# Designing a minibinder against a Brevundimonas BLUF domain

The site on this BLUF domain-containing protein, from an unclassified Brevundimonas, posed a mixed chemical problem. A binder had to cover a greasy helical surface edged with charges, while also meeting a proline-rich loop with exposed backbone groups. Every structure and binding outcome described here was computed, not measured.

Target sequence: MYRLIYVSDARGAAGANLFVLADILGASERNNRRDRLSGVLVQHDGRFLQQLEGARVDLDRLMGRLRVDPRHGDIRVLHDAPIAARTMHWPMAHPPLTPALKAFMIAPDPAIGAARVPEMLREAAAALPAAA

Starting binder, 87 residues: DDDDDDYFVNADGKKVKVTKKLNKKLLKHIKKILKKVKKYADTEEEILKLVKKELKKFLKENGKKEIFTQKLLMIVYYKILEELAEQ

The binder initially surrounded target L18 and F19 with mostly hydrophobic side chains and ran its third helix past the target's 92–97 loop. Each round modified the working design, the best so far. All changes refer to the binder.

## Round 1: D5→E + E82→A

Loop residue D5 had no steady contact, while E82, in helix 3, touched target L97 and hydrogen-bonded to its backbone. Introducing these changes sharply decreased predicted affinity. No reliable bound arrangement emerged. Losing the polar group at 82 was a plausible cause, though neither change was tested alone. The starting design was retained.

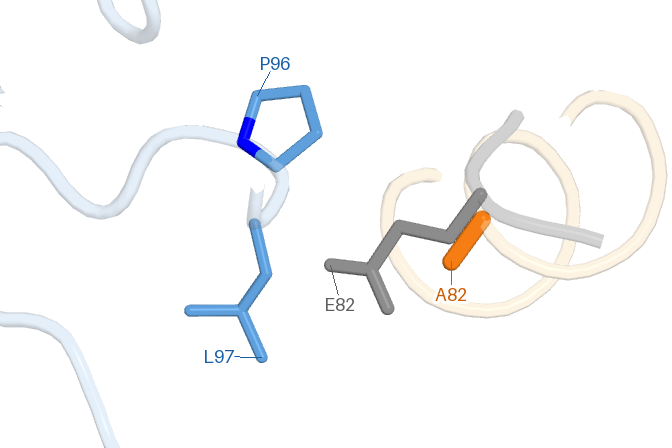
E82→A overlaid on the earlier pose near target P96 and L97, with the old side chain gray, the new one orange and target residues blue. In every panel, a dashed line is a polar contact in that particular model; only those that persist from model to model count as bonds in the text.

## Round 2: K71→F + I75→V

In helix 3, K71 lay against target A22 and L25, formed a salt bridge with E29 and hydrogen-bonded to the M92 backbone. I75 touched target L18, L21, A22 and L25. Carrying both changes, the binder formed a stronger predicted interaction.

F71 gave up the polar bonds but spread across target A22, L25, G26, E29, M92 and H94, while the smaller V75 kept L18 and L21. Binder Y78 gained a hydrogen bond to the H94 backbone, and E82 replaced E86 as the partner of target K102. The ring and its smaller neighbour may have fitted better together. This became the working design.

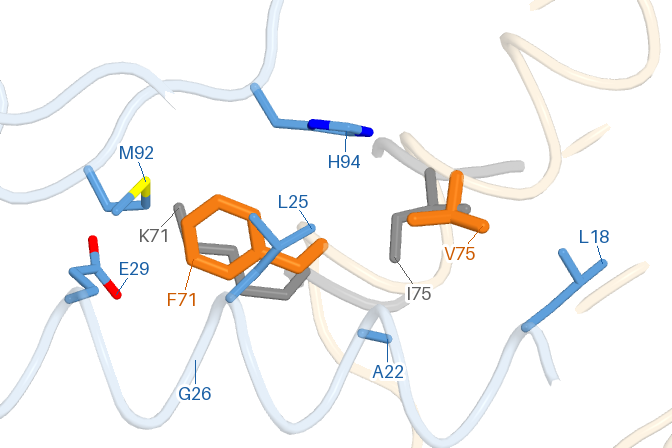
K71→F + I75→V near target L18, A22, L25, G26, E29, M92 and H94.

## Round 3: F71→Y + L72→F

F71 covered the patch around target L25, and neighbouring L72 touched F19 and A22. There was reason to expect much weaker binding from this pair. F72 kept the same partners, but Y71 lost A22, M92 and H94, and binder Y78 lost its backbone hydrogen bond. The added bulk may have shifted helix 3. Both changes were dropped.

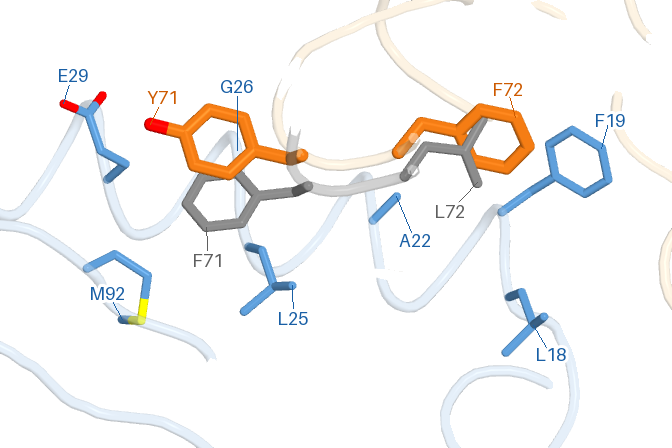
F71→Y + L72→F near target F19, A22, L25, E29 and M92.

## Round 4: N10→L + F71→R

N10, in strand 1, had no steady contact, while F71 bridged the target's helix and loop. The computed verdict was a probable loss in affinity. L10 found no partner. R71 restored lysine's bonds to target E29 and M92, but the Y78–H94 and E82–K102 links to the target disappeared. The trade was apparently a poor one, and the pair was discarded.

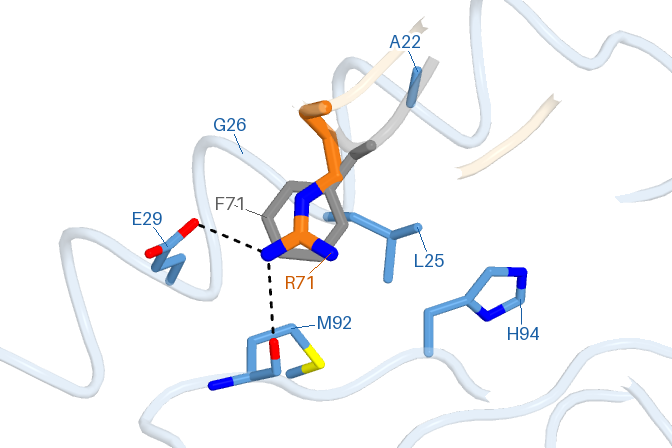
F71→R near target A22, L25, E29 and M92.

## Round 5: L22→I + L27→M

In helix 1, L22 touched target F19 and L27 touched target L18. With these changes, predicted affinity fell. Both replacements kept their partners, so the contacts did not explain the loss. The leucines stayed.

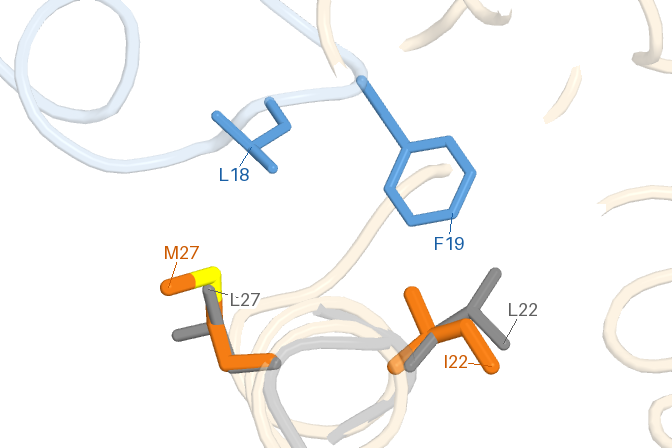
L22→I + L27→M beside target L18 and F19.

## Round 6: Y78→N + E82→D

Y78 lay along target H94, P95 and P96, hydrogen-bonding to the H94 backbone, while E82 paired with K102. When both were shortened, modelled binding improved.

N78 hydrogen-bonded to the backbone of H94 and P95 and still touched P96, and D82 kept the salt bridge. Binder L48, V75 and L81 gained contacts with target P129, A22 and P96, respectively. Shorter side chains probably let the helix settle closer, with asparagine's amide suiting the exposed backbone. The pair entered the working design.

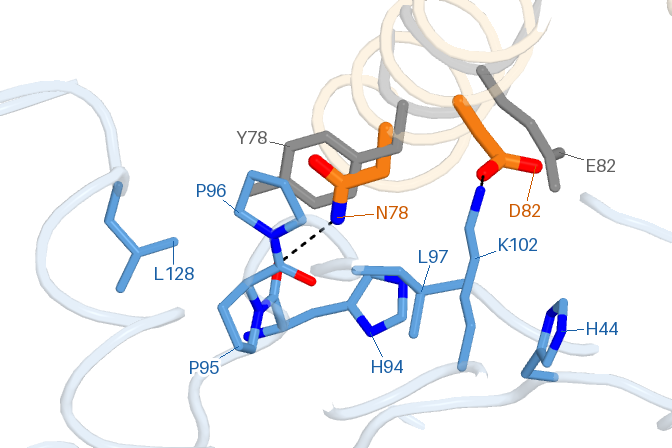
Y78→N + E82→D near target H94, P95, P96 and K102.

## Round 7: D6→M + V9→T

Loop residue D6 touched target V20, and V9 bonded to target D23 through backbone. Introducing the pair left predicted affinity essentially unchanged. M6 also reached A13, and T9 kept the bond, which needed no particular side chain. Neither was adopted.

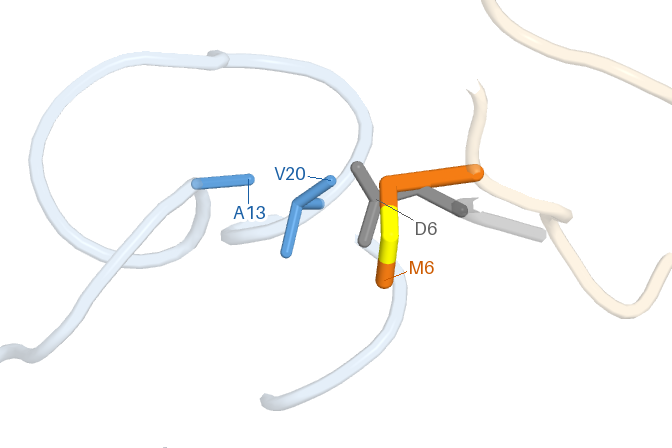
D6→M beside target A13 and V20.

## Round 8: V18→I + K79→L

Binder V18, in a loop, touched target F19, and K79, in helix 3, touched target L18. The variant's modelled interaction roughly matched that of the working design, which stayed. The partners were unchanged, suggesting that lysine's hydrocarbon stem already did what leucine could.

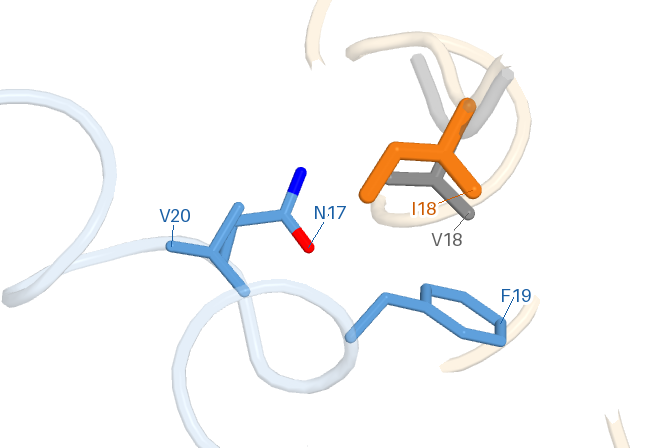
V18→I near target N17, F19 and V20.

## Round 9: F8→Y + L81→F

F8, in strand 1, rested on target F19, A22 and D23, and L81 on P96. Binding was expected to be neither stronger nor weaker. Y8 lost F19 and F81 kept P96, so the larger side chains seemed to offer nothing new. Both were set aside.

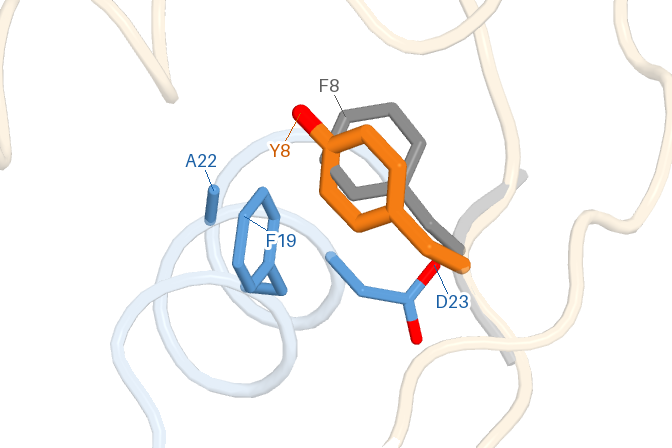
F8→Y beside target F19, A22 and D23.

## Round 10: Y7→K + I30→K

Y7 only grazed target D23, as did I30, in helix 1, target L18. The predictions suggested no real difference. K7 remained marginal, K30 settled against L18, and binder K79 gained a hydrogen bond to target Q43. These additions were perhaps too peripheral to matter, and the working design stood.

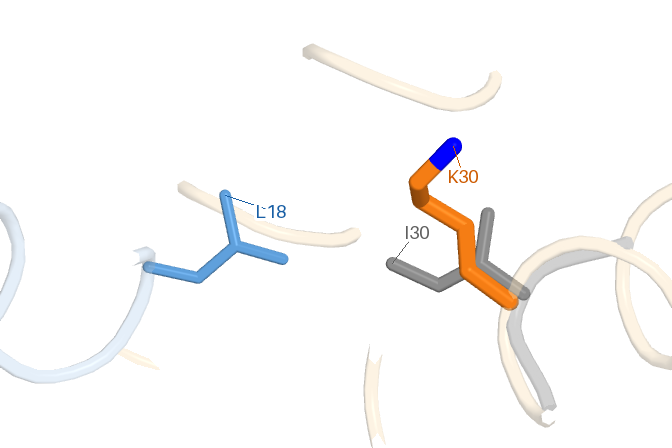
I30→K beside target L18.

## Round 11: M74→R + D82→N

M74, in helix 3, touched target P129, and D82 paired with K102. With these changes, computed affinity stayed about level. R74 moved to H94 and L128, and other binder contacts with P129 lapsed. N82 hydrogen-bonded to K102, while binder E86 resumed its salt bridge there, possibly compensating for the lost charge. Neither change was kept.

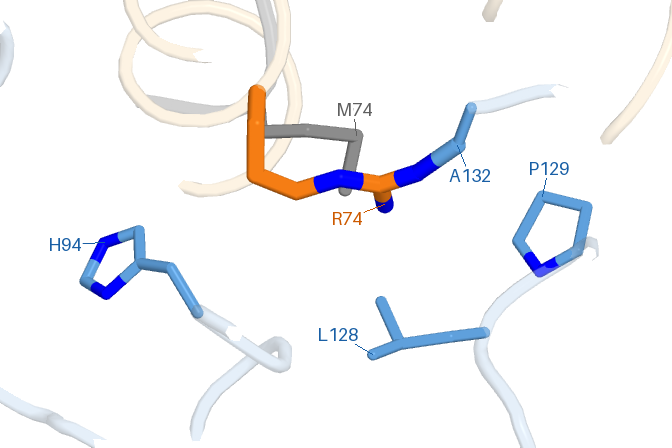
M74→R near target H94, L128 and P129.

## Round 12: Y7→N + Q70→F

Y7 brushed target D23, and Q70, in helix 3, touched A132. Predicted binding held. N7 stayed marginal and F70 had no steady partner, suggesting that the A132 contact was dispensable. The working design remained.

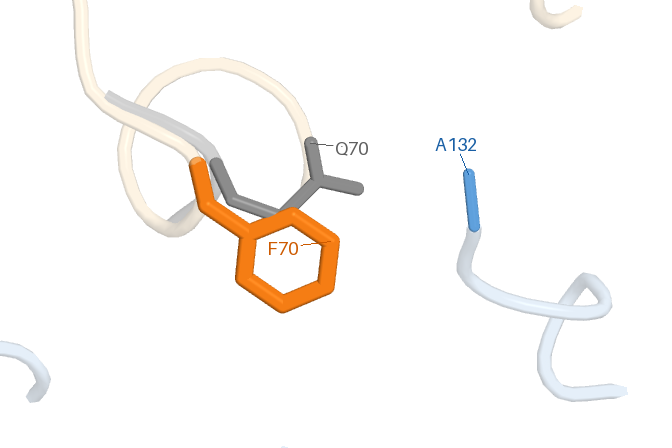
Q70→F near target A132.

## Round 13: D6→Y + F8→R

D6 touched target V20, and F8 lay on F19, A22 and D23. Introducing the pair scarcely altered predicted affinity. R8 only skimmed those residues and binder V9 lost its backbone bond, but Y6 hydrogen-bonded to D23, perhaps offsetting this. The pair was not retained.

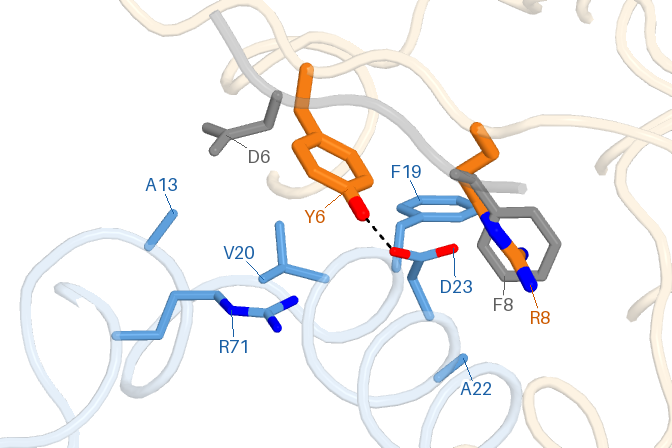
D6→Y + F8→R near target F19, V20, A22 and D23.

## Round 14: F8→W + I67→T

F8 and loop residue I67 both touched target F19. The modelled interaction was comparable to that of the working design, which was kept. W8 had no steady contact and T67 only grazed F19, implying that these positions contributed little.

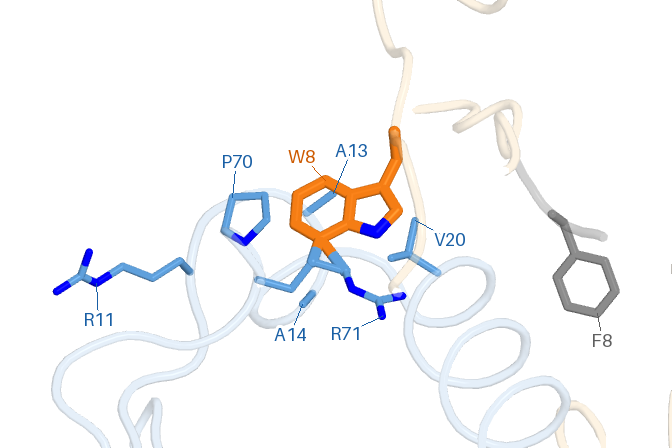
F8→W, with the old binder overlaid on the new pose, near target R11, A13, A14 and V20.

## Round 15: L59→Q + N78→L

L59, in helix 2, touched target F19, while N78 bonded to the target loop's backbone. There was reason to expect far weaker binding. Q59 left F19, and L78 lay against H94, P95 and P96 but could not form side-chain hydrogen bonds. Either loss could have been responsible, and both changes were rejected.

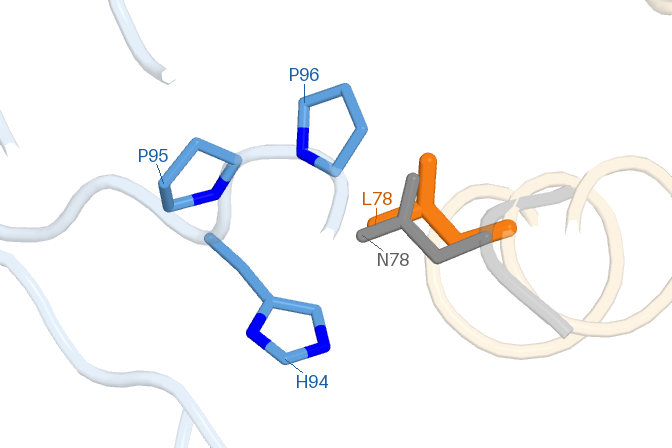
N78→L beside target H94, P95 and P96.

## Round 16: F8→K + F71→E

F8 touched target F19, A22 and D23, while F71 covered L25, G26, E29 and M92. The computed reading was probably no real difference. K8 only brushed D23, and binder Y7 gained A13 and V20. E71 rested on A22, L25 and G26 despite the like charge of nearby E29. The contacts did not explain this tolerance, but a ring at 71 was evidently not essential. Neither change was adopted.

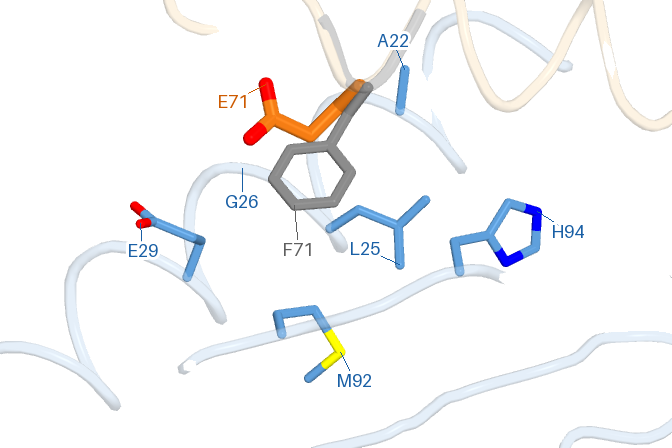
F71→E near target A22, L25, G26 and E29.

## The final design

The best design came from round 6 and carried K71→F + I75→V + Y78→N + E82→D. It was predicted to bind far better than the start, with a confidently modelled interface.

Final sequence: DDDDDDYFVNADGKKVKVTKKLNKKLLKHIKKILKKVKKYADTEEEILKLVKKELKKFLKENGKKEIFTQFLLMVVYNKILDELAEQ

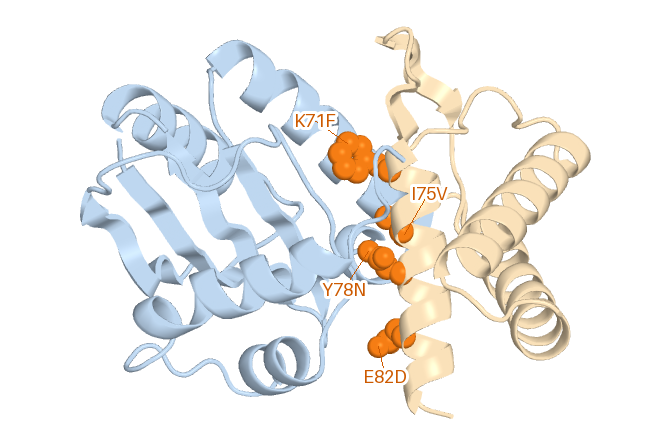
The final complex, with the target pale blue, the binder pale orange and side chains differing from the start as orange spheres.

## What this target wanted

Because changes came in pairs, lessons about single positions remained inferences. The predictions favored hydrophobic cover for target L18, F19 and A22, with leucines retained at binder 22, 27, 59 and 72. They favored phenylalanine at 71 with a compact valine at 75, although glutamate at 71 was tolerated. Along the target loop, they favored a small hydrogen-bonding amide at 78 and a short polar residue at 82 facing K102. Binder positions 6 to 8 accepted varied chemistry.

The predictions argued against enlarging 71 and 72 together, restoring a positive charge at 71 to pair with E29, placing alanine at 82, or combining a polar 59 with a nonpolar 78.